# Designing a nanobody against conjugal transfer protein TrbM

Target, TrbM from Enterobacterales: MNNKFLTALLMSILAFSSTYAVADDSDPSVINQSVDANDPCTVFLCMAGKVRGETPSECSGPNKTFFKIVKKKKGKFKPSQTFDARKAFLGNCPSADPKEVSKILSKFGKVR

Starting nanobody (numbered sequentially along the chain): EVQLVESGGGLVQAGGSLRLSCVASGITLSNRYLAWYRQPPGNERDWVATILGTLTLEADSVKGRFTVSRDNAKNTLYLQMNSLEPEDTATYYCWDRKEDIWGQGTLVTVSS

Predicted complex (target, then binder):
């Protein structure tokens, strides 16, 4: 688990004008993290919606993240290994309901 | 410093309705991954509903009866609960994923 995100946003605020001193953007770094397409909890939420036939536009990235998880051996798609990798990825979201994870994997766990 | 405070719980008859509120301080709720959980007496905490952006998802046990929403101007997360049944009796918690912070909970008791 990498804490790379701690340093990116603090440097742009202090260098310049009074505009930053009165800016309304109190949590821009939080906003960026809450919509991360690679975040397991965001992927879980979007894929749980996809099981229900719901694919809102903000889920385009997170849905792609899920389907990019593919296991191959010598160029051959490995459905069972893909299932296990997708299960492990969703398991990195502690808030993911196990029943919902099971539905996602039942429908999409072995699908390319 | 970051706090979530639930309110709106109480005693209600089966078939009734309640709206729970979760007011945040120290963070802005817009564009955050937020959820409602409930803990029935003597049981583990169960996921109820999640909101991220415009995407909402409710557990199958409450879908069609409960609706999660957020009012960014009031910095408040809501859970509208309709057609309440005795099995909905629980302490309801709001949760912010980013800070991993829970409210203290609000008790909902549904009588037959």
């Amino acid at each position: 688990m990498n804490n790379k995100f701690l340093t990116a946003l603090l440097m742009s605020i202090l260098a310049f004008s009074s505009t930053y001193a009165v800016a309304d953007d109190s949590d821009p770094s939080v906003i960026n993290q809450s919509v991360d397409a690679n975040d397991p909890c965001t992927v879980f939420l979007c894929m749980a919606g996809k099981v229900r036939g719901e694919t809102p536009s903000e889920c385009s990235g997170p849905n792609k993240t899920f389907f990019k998880i593919v296991k191959k051996k010598k160029g051959k798609f490995k459905p069972s290994q893909t299932f296990d990798a997708r299960k492990a990825f969703l398991g990195n979201c502690p808030s993911a309901d196990p029943k919902e994870v099971s539905k996602i994997l039942s429908k999409f766990g072995k699908v390319r | 410093e970051v706090q979530l405070v639930e309110s709106g719980g109480g005693l209600v008859q089966a078939g009734g309705s309640l709206r729970l509120s979760c007011v945040a301080s120290g963070i802005t709720l817009s564009n955050r991954y937020l959820a409602w959980y409930r803990q029935p007496p003597g049981n583990e905490r169960d996921w109820v509903a999640t909101i991220l952006g415009t995407l909402t998802l409710e557990a199958d046990s409450v879908k069609g009866r409960f609706t999660v929403s957020r009012d960014n101007a009031k910095n408040t997360l809501y859970l509208q609960m309709n057609s309440l049944e005795p099995e909905d009796t629980a302490t309801y918690y709001c949760w912010d994923r980013k800070e991993d912070i829970w409210g203290q909970g609000t008790l909902v008791t549904v009588s037959s």

All structures here are computed rather than measured, so every effect on binding is a prediction.

## 1. R32Y + R97Y

Binder Arg32, in CDR1, has no stable target contact, while Arg97, in CDR3, forms a salt bridge with target Asp39 and rests against Cys41. Replacing both with tyrosine is predicted to impair binding, and the parent sequence stays. No reliable pose emerges. Losing the charge pair is a plausible cause, but the mutations cannot be separated.

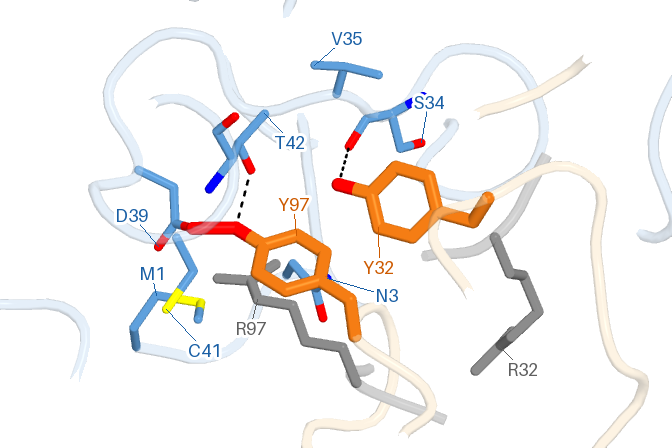
R32Y + R97Y with target Asp39, Cys41 and Thr42; old side chains are gray, new ones orange and target residues blue. Each close-up shows one of several predicted models, with close polar atoms joined by dashes; the text follows the consensus of the predictions, so the two can differ.

## 2. Y33L

Binder Tyr33, in CDR1, lies against Cys41 and Leu45 on a target helix. Leucine comes out about level in the prediction and is not adopted. It keeps both contacts and adds target Thr42, but the pose shifts and binder Thr54 loses its hydrogen bonds to target Glu58. Gains and losses may cancel.

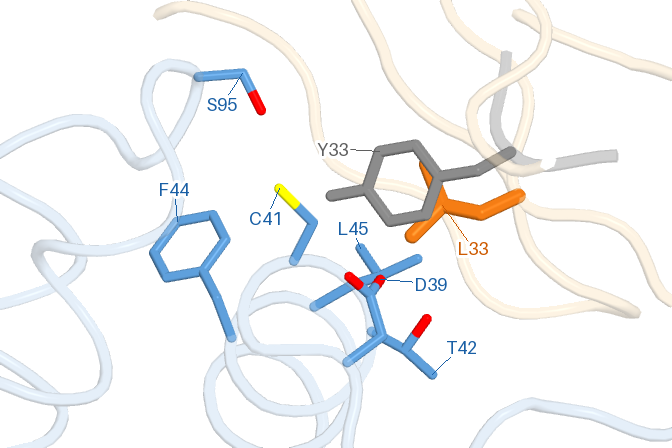
Y33L with target Cys41, Thr42 and Leu45.

## 3. T54S

In CDR2, binder Thr54 hydrogen-bonds to target Glu58 through both backbone and side chain. The serine variant is inferior by the score and is dropped. Both bonds survive, although the pose moves and binder Trp47 leaves target Asp97. Threonine's methyl group may help hold the loop in shape.

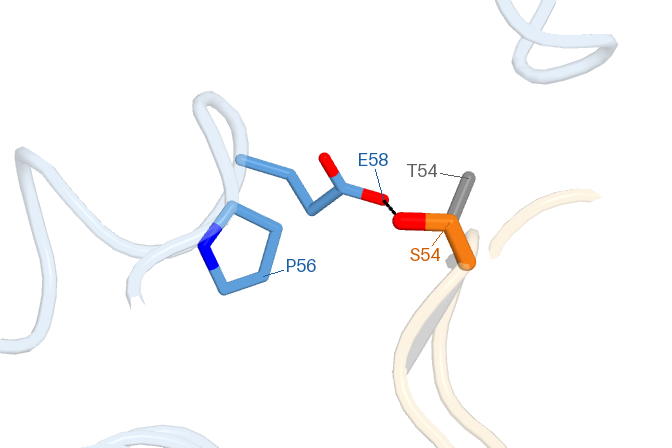
T54S with target Pro56 and Glu58, the old binder overlaid on the new pose.

## 4. K98N

Binder Lys98, in CDR3, only grazes target Val30 and Gln33. Asparagine is predicted to be damaging, so lysine stays. The new residue merely brushes target Ser34; elsewhere, binder Tyr37 gains target Ser95 and binder Leu55 loses target Cys46. These contacts offer no clear explanation.

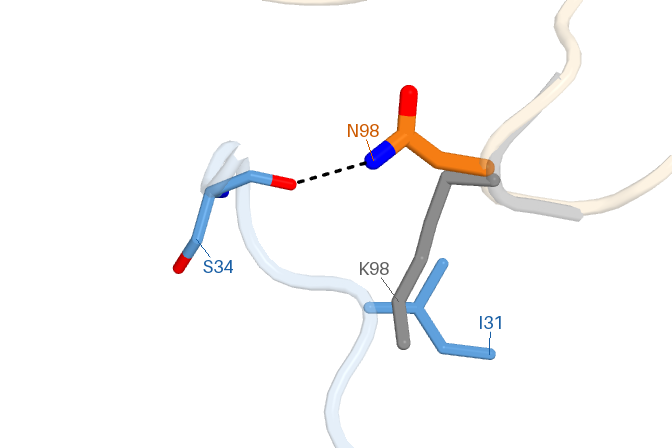
K98N with target Ile31 and Ser34, the old binder overlaid on the new pose.

## 5. T54S + D100N

This variant alters binder Thr54, the partner of target Glu58, and binder Asp100, a CDR3 residue with no lasting target contact. It comes out behind in the prediction and is discarded. Asn100 also finds no partner, and in a shifted pose Ser54 keeps only its backbone bond. Since T54S alone is unfavorable, it may account for the result.

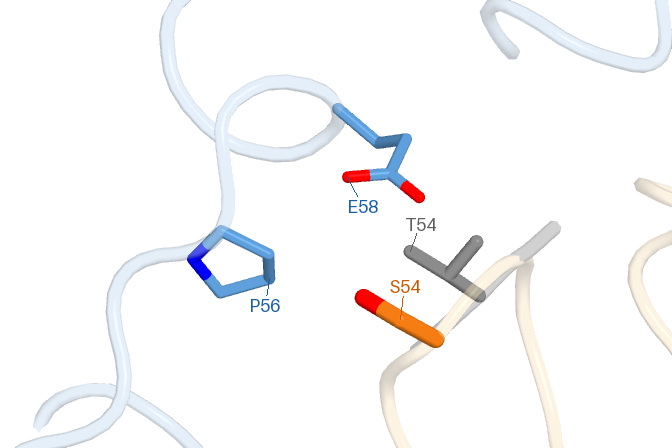
T54S with target Pro56 and Glu58.

## 6. Y33W

Tryptophan replaces binder Tyr33, which touches target Cys41 and Leu45. Predicted binding is impaired, and the parent sequence is retained. The pose is too uncertain to assign contacts, but the larger ring may fit poorly against the helix.

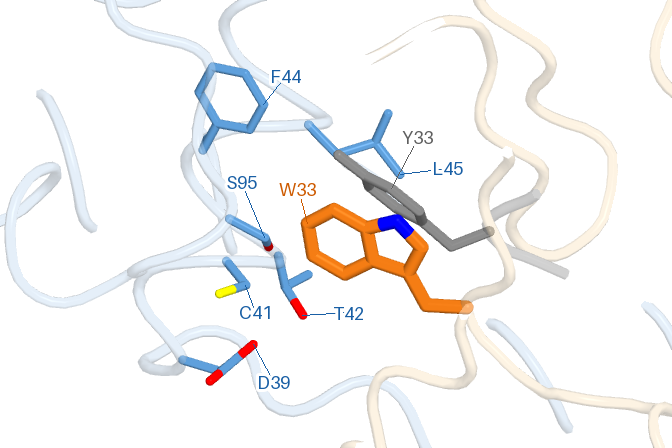
Y33W with target Cys41, Thr42 and Leu45.

## 7. Y33D + T54F

Here binder Tyr33, on target Cys41 and Leu45, changes together with binder Thr54, bonded to target Glu58. The pair is predicted to be severely damaging and is rejected. There is no dependable pose. Aspartate would put a charge beside nonpolar residues, and phenylalanine lacks threonine's hydroxyl; either could contribute.

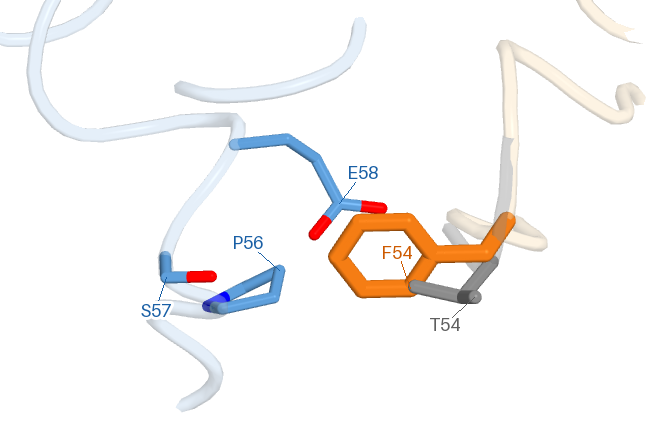
T54F with target Pro56, Ser57 and Glu58, the variant overlaid on the parent's pose.

## 8. E58W

The binder's own Glu58, in CDR2, makes a backbone hydrogen bond to target Arg52. With tryptophan there, the variant falls behind in the prediction and is set aside. Its placement is uncertain, and because the original contact uses the backbone, the cause is unclear.

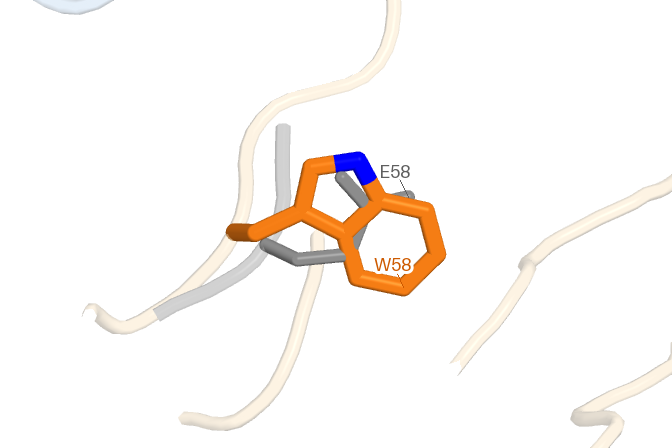
E58W overlaid on the parent's pose, with no target residue close enough to draw.

## 9. I27K + Y33F

Both mutations lie in CDR1, where binder Ile27 has no steady partner and Tyr33 meets target Cys41 and Leu45. The variant is inferior by the score, leaving the parent sequence unchanged. Without a trustworthy pose, neither the added charge nor the missing hydroxyl can be singled out.

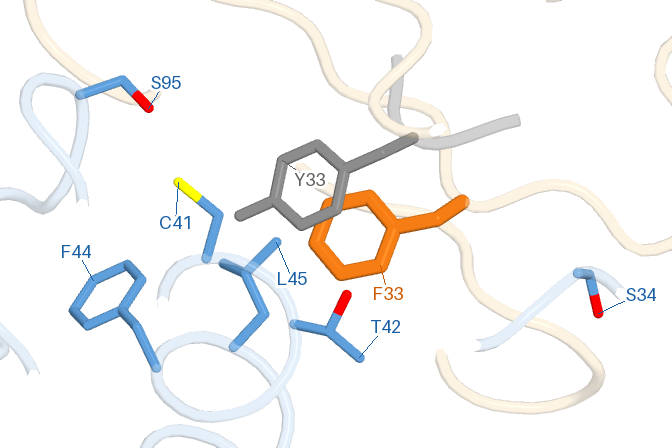
Y33F with target Cys41, Thr42 and Leu45.

## 10. Y33N + T50S

Binder Tyr33 and Thr50, the latter in CDR2, both contact target Leu45, and Tyr33 also reaches Cys41. Shrinking both is predicted to improve binding greatly, and this variant becomes the parent sequence.

Asn33 hydrogen-bonds to the backbone of target Cys41, while Ser50 stays on Leu45. As the pose shifts, binder Tyr37, Leu55 and Leu57 gain target Ser95, Glu54 and Gly49, respectively, though contacts with target Thr42 and Cys46 are lost. Smaller side chains may let the binder settle better against the helix, but the credit belongs to the pair.

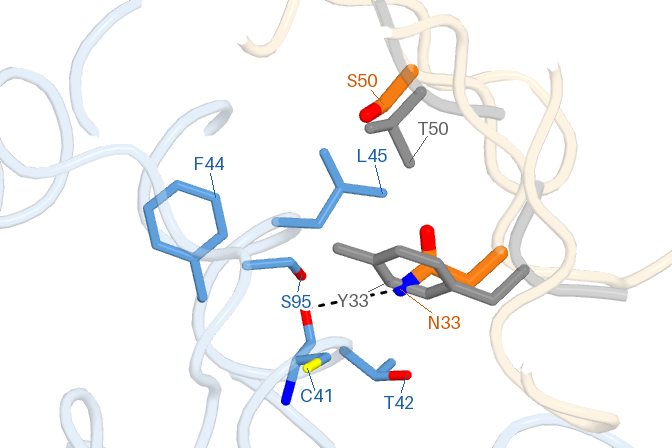
Y33N + T50S with target Cys41, Thr42 and Leu45.

## 11. G53L

Binder Gly53, in CDR2, makes only glancing contact with target Glu58. Leucine is predicted to be advantageous and joins the parent sequence. It lies against target Val35 and Glu58, and the binder backbone at positions 53 and 55 now hydrogen-bonds to that glutamate. The side chain probably fills space that glycine leaves empty and may also steady the loop.

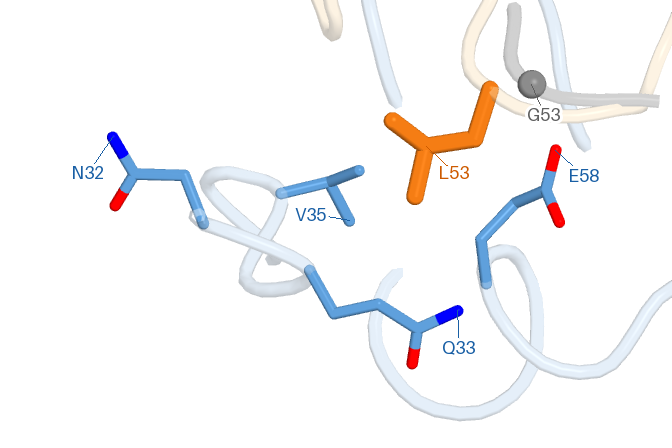
G53L with target Gln33, Val35 and Glu58.

## 12. L57F

Binder Leu57, in CDR2, covers target Leu45, Ala48 and Gly49. Phenylalanine comes out behind in the prediction, so leucine remains. The ring trades Gly49 for target Arg52, and the pose shifts. Binder Trp47 loses target Asp97 and Glu100, and binder Tyr37 loses its bond to the target Ser95 backbone. The extra bulk may lever the framework away.

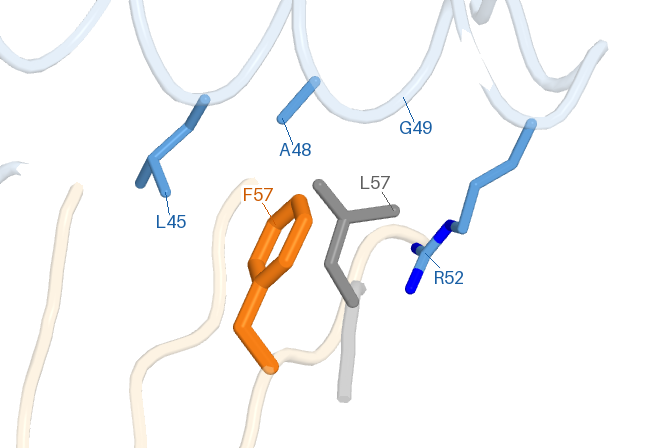
L57F with target Leu45, Ala48, Gly49 and Arg52.

## 13. L52I

Binder Leu52, also in CDR2, touches target Val35, Thr42 and Glu58. Its isomer isoleucine is predicted to impair binding sharply and is not kept. Ile52 exchanges Glu58 for target Leu45, and binder Leu53 loses its backbone bond to Glu58. Branching nearer the backbone may distort the loop, suggesting that shape matters as well as hydrophobicity.

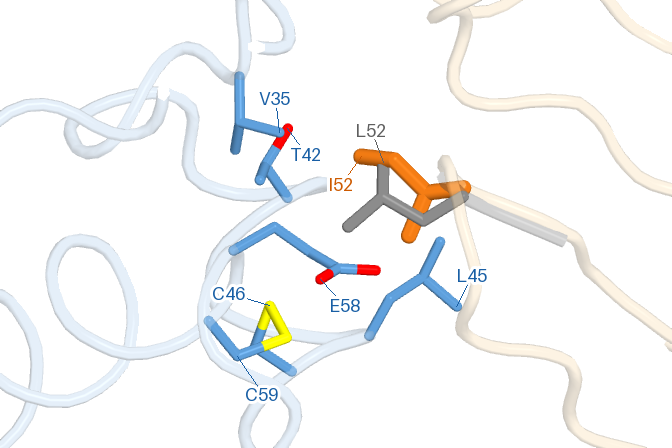
L52I with target Val35, Thr42, Leu45 and Glu58.

## 14. L52I + L57N

The mutations replace binder Leu52, on target Val35, Thr42 and Glu58, and binder Leu57, on target Leu45, Ala48 and Gly49. The variant is far inferior by the score and is dropped. Ile52 now touches only Leu45, and Asn57 gives up its packing for a hydrogen bond to target Arg52. Binder positions 53 and 55 lose their backbone bonds to Glu58. L52I alone could explain the outcome, leaving the effect of Asn57 uncertain.

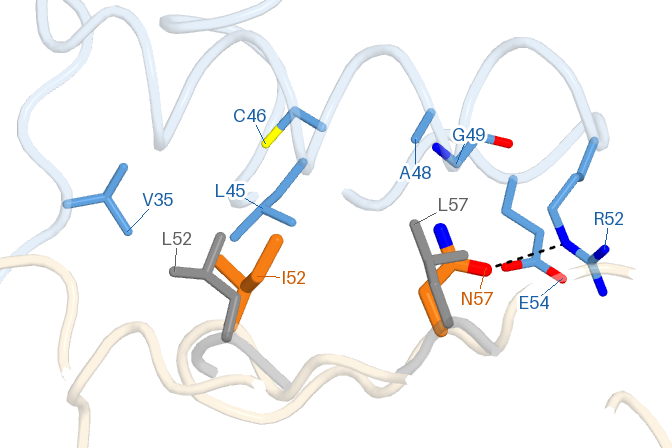
L52I + L57N with target Val35, Leu45, Ala48 and Arg52.

## 15. L55Y

Binder Leu55, in CDR2, contacts target Leu45, Glu54 and Pro56, and its backbone bonds to target Glu58. Tyrosine comes out ahead in the prediction and is carried forward.

Tyr55 keeps the backbone bond, lies against target Glu54, Pro56, Glu58 and Cys59, and hydrogen-bonds to Glu54. A broad ring with a polar tip seems to suit this mixed surface. In the framework, binder Asp46 gains a salt bridge to target Lys99, although it also nears the like-charged target Asp97.

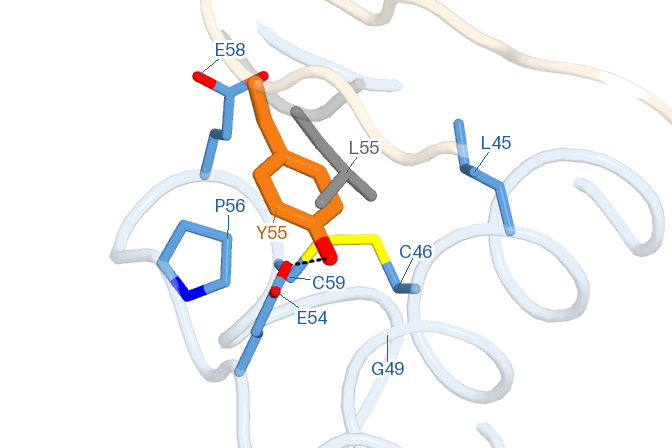
L55Y with target Glu54, Pro56, Glu58 and Cys59.

## 16. L52F + Y55L

Binder Leu52 now touches target Val35, Thr42, Leu45 and Glu58, while binder Tyr55 spans target Glu54, Pro56, Glu58 and Cys59. Changing both is predicted to be highly damaging, so the parent sequence stands. In a shifted pose, neither new residue reaches Glu58, Leu55 touches only target Cys46 and Pro56, and the salt bridge to target Lys99 disappears. Undoing L55Y likely explains part of the loss, and Phe52 may add crowding.

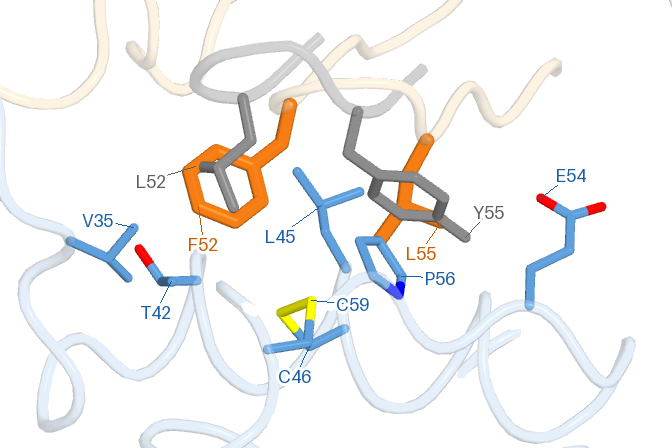
L52F + Y55L with target Val35, Thr42, Leu45, Cys46 and Pro56.

## The resulting design

The best design is variant 15, Y33N + T50S + G53L + L55Y, which comes out far ahead of the start in the prediction and has a confidently modelled interface.

Its sequence: EVQLVESGGGLVQAGGSLRLSCVASGITLSNRNLAWYRQPPGNERDWVASILLTYTLEADSVKGRFTVSRDNAKNTLYLQMNSLEPEDTATYYCWDRKEDIWGQGTLVTVSS

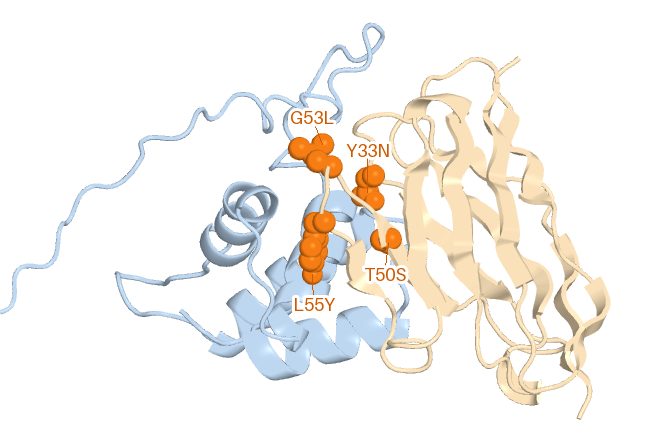
The final complex, with the target pale blue, the binder pale orange and the mutated side chains as orange spheres.

## What TrbM wants from a binder

The predictions favor a closely fitted CDR2. Binder Leu52 and Leu53 cover target Val35, Leu57 lies along the helix at target Leu45, Ala48 and Gly49, and Tyr55 supplies a ring and a hydrogen bond near target Glu54. Target Glu58 anchors this loop, bonding to the binder backbone at positions 53 to 55 and to the Thr54 side chain. Small polar residues at binder positions 33 and 50 are favored as a pair.

Around this core, binder Tyr37 and Trp47 meet target Ser95, Asp97 and Glu100. Salt bridges join binder Asp46 to target Lys99, binder Asp60 to target Arg52 and Lys103, and binder Arg97 to target Asp39.

The predictions disfavor larger rings at binder positions 33 and 57, tryptophan at 58 and asparagine at 98. They also warn against assuming that conservative mutations are safe: threonine is preferred to serine at 54, and leucine is strongly preferred to isoleucine at 52.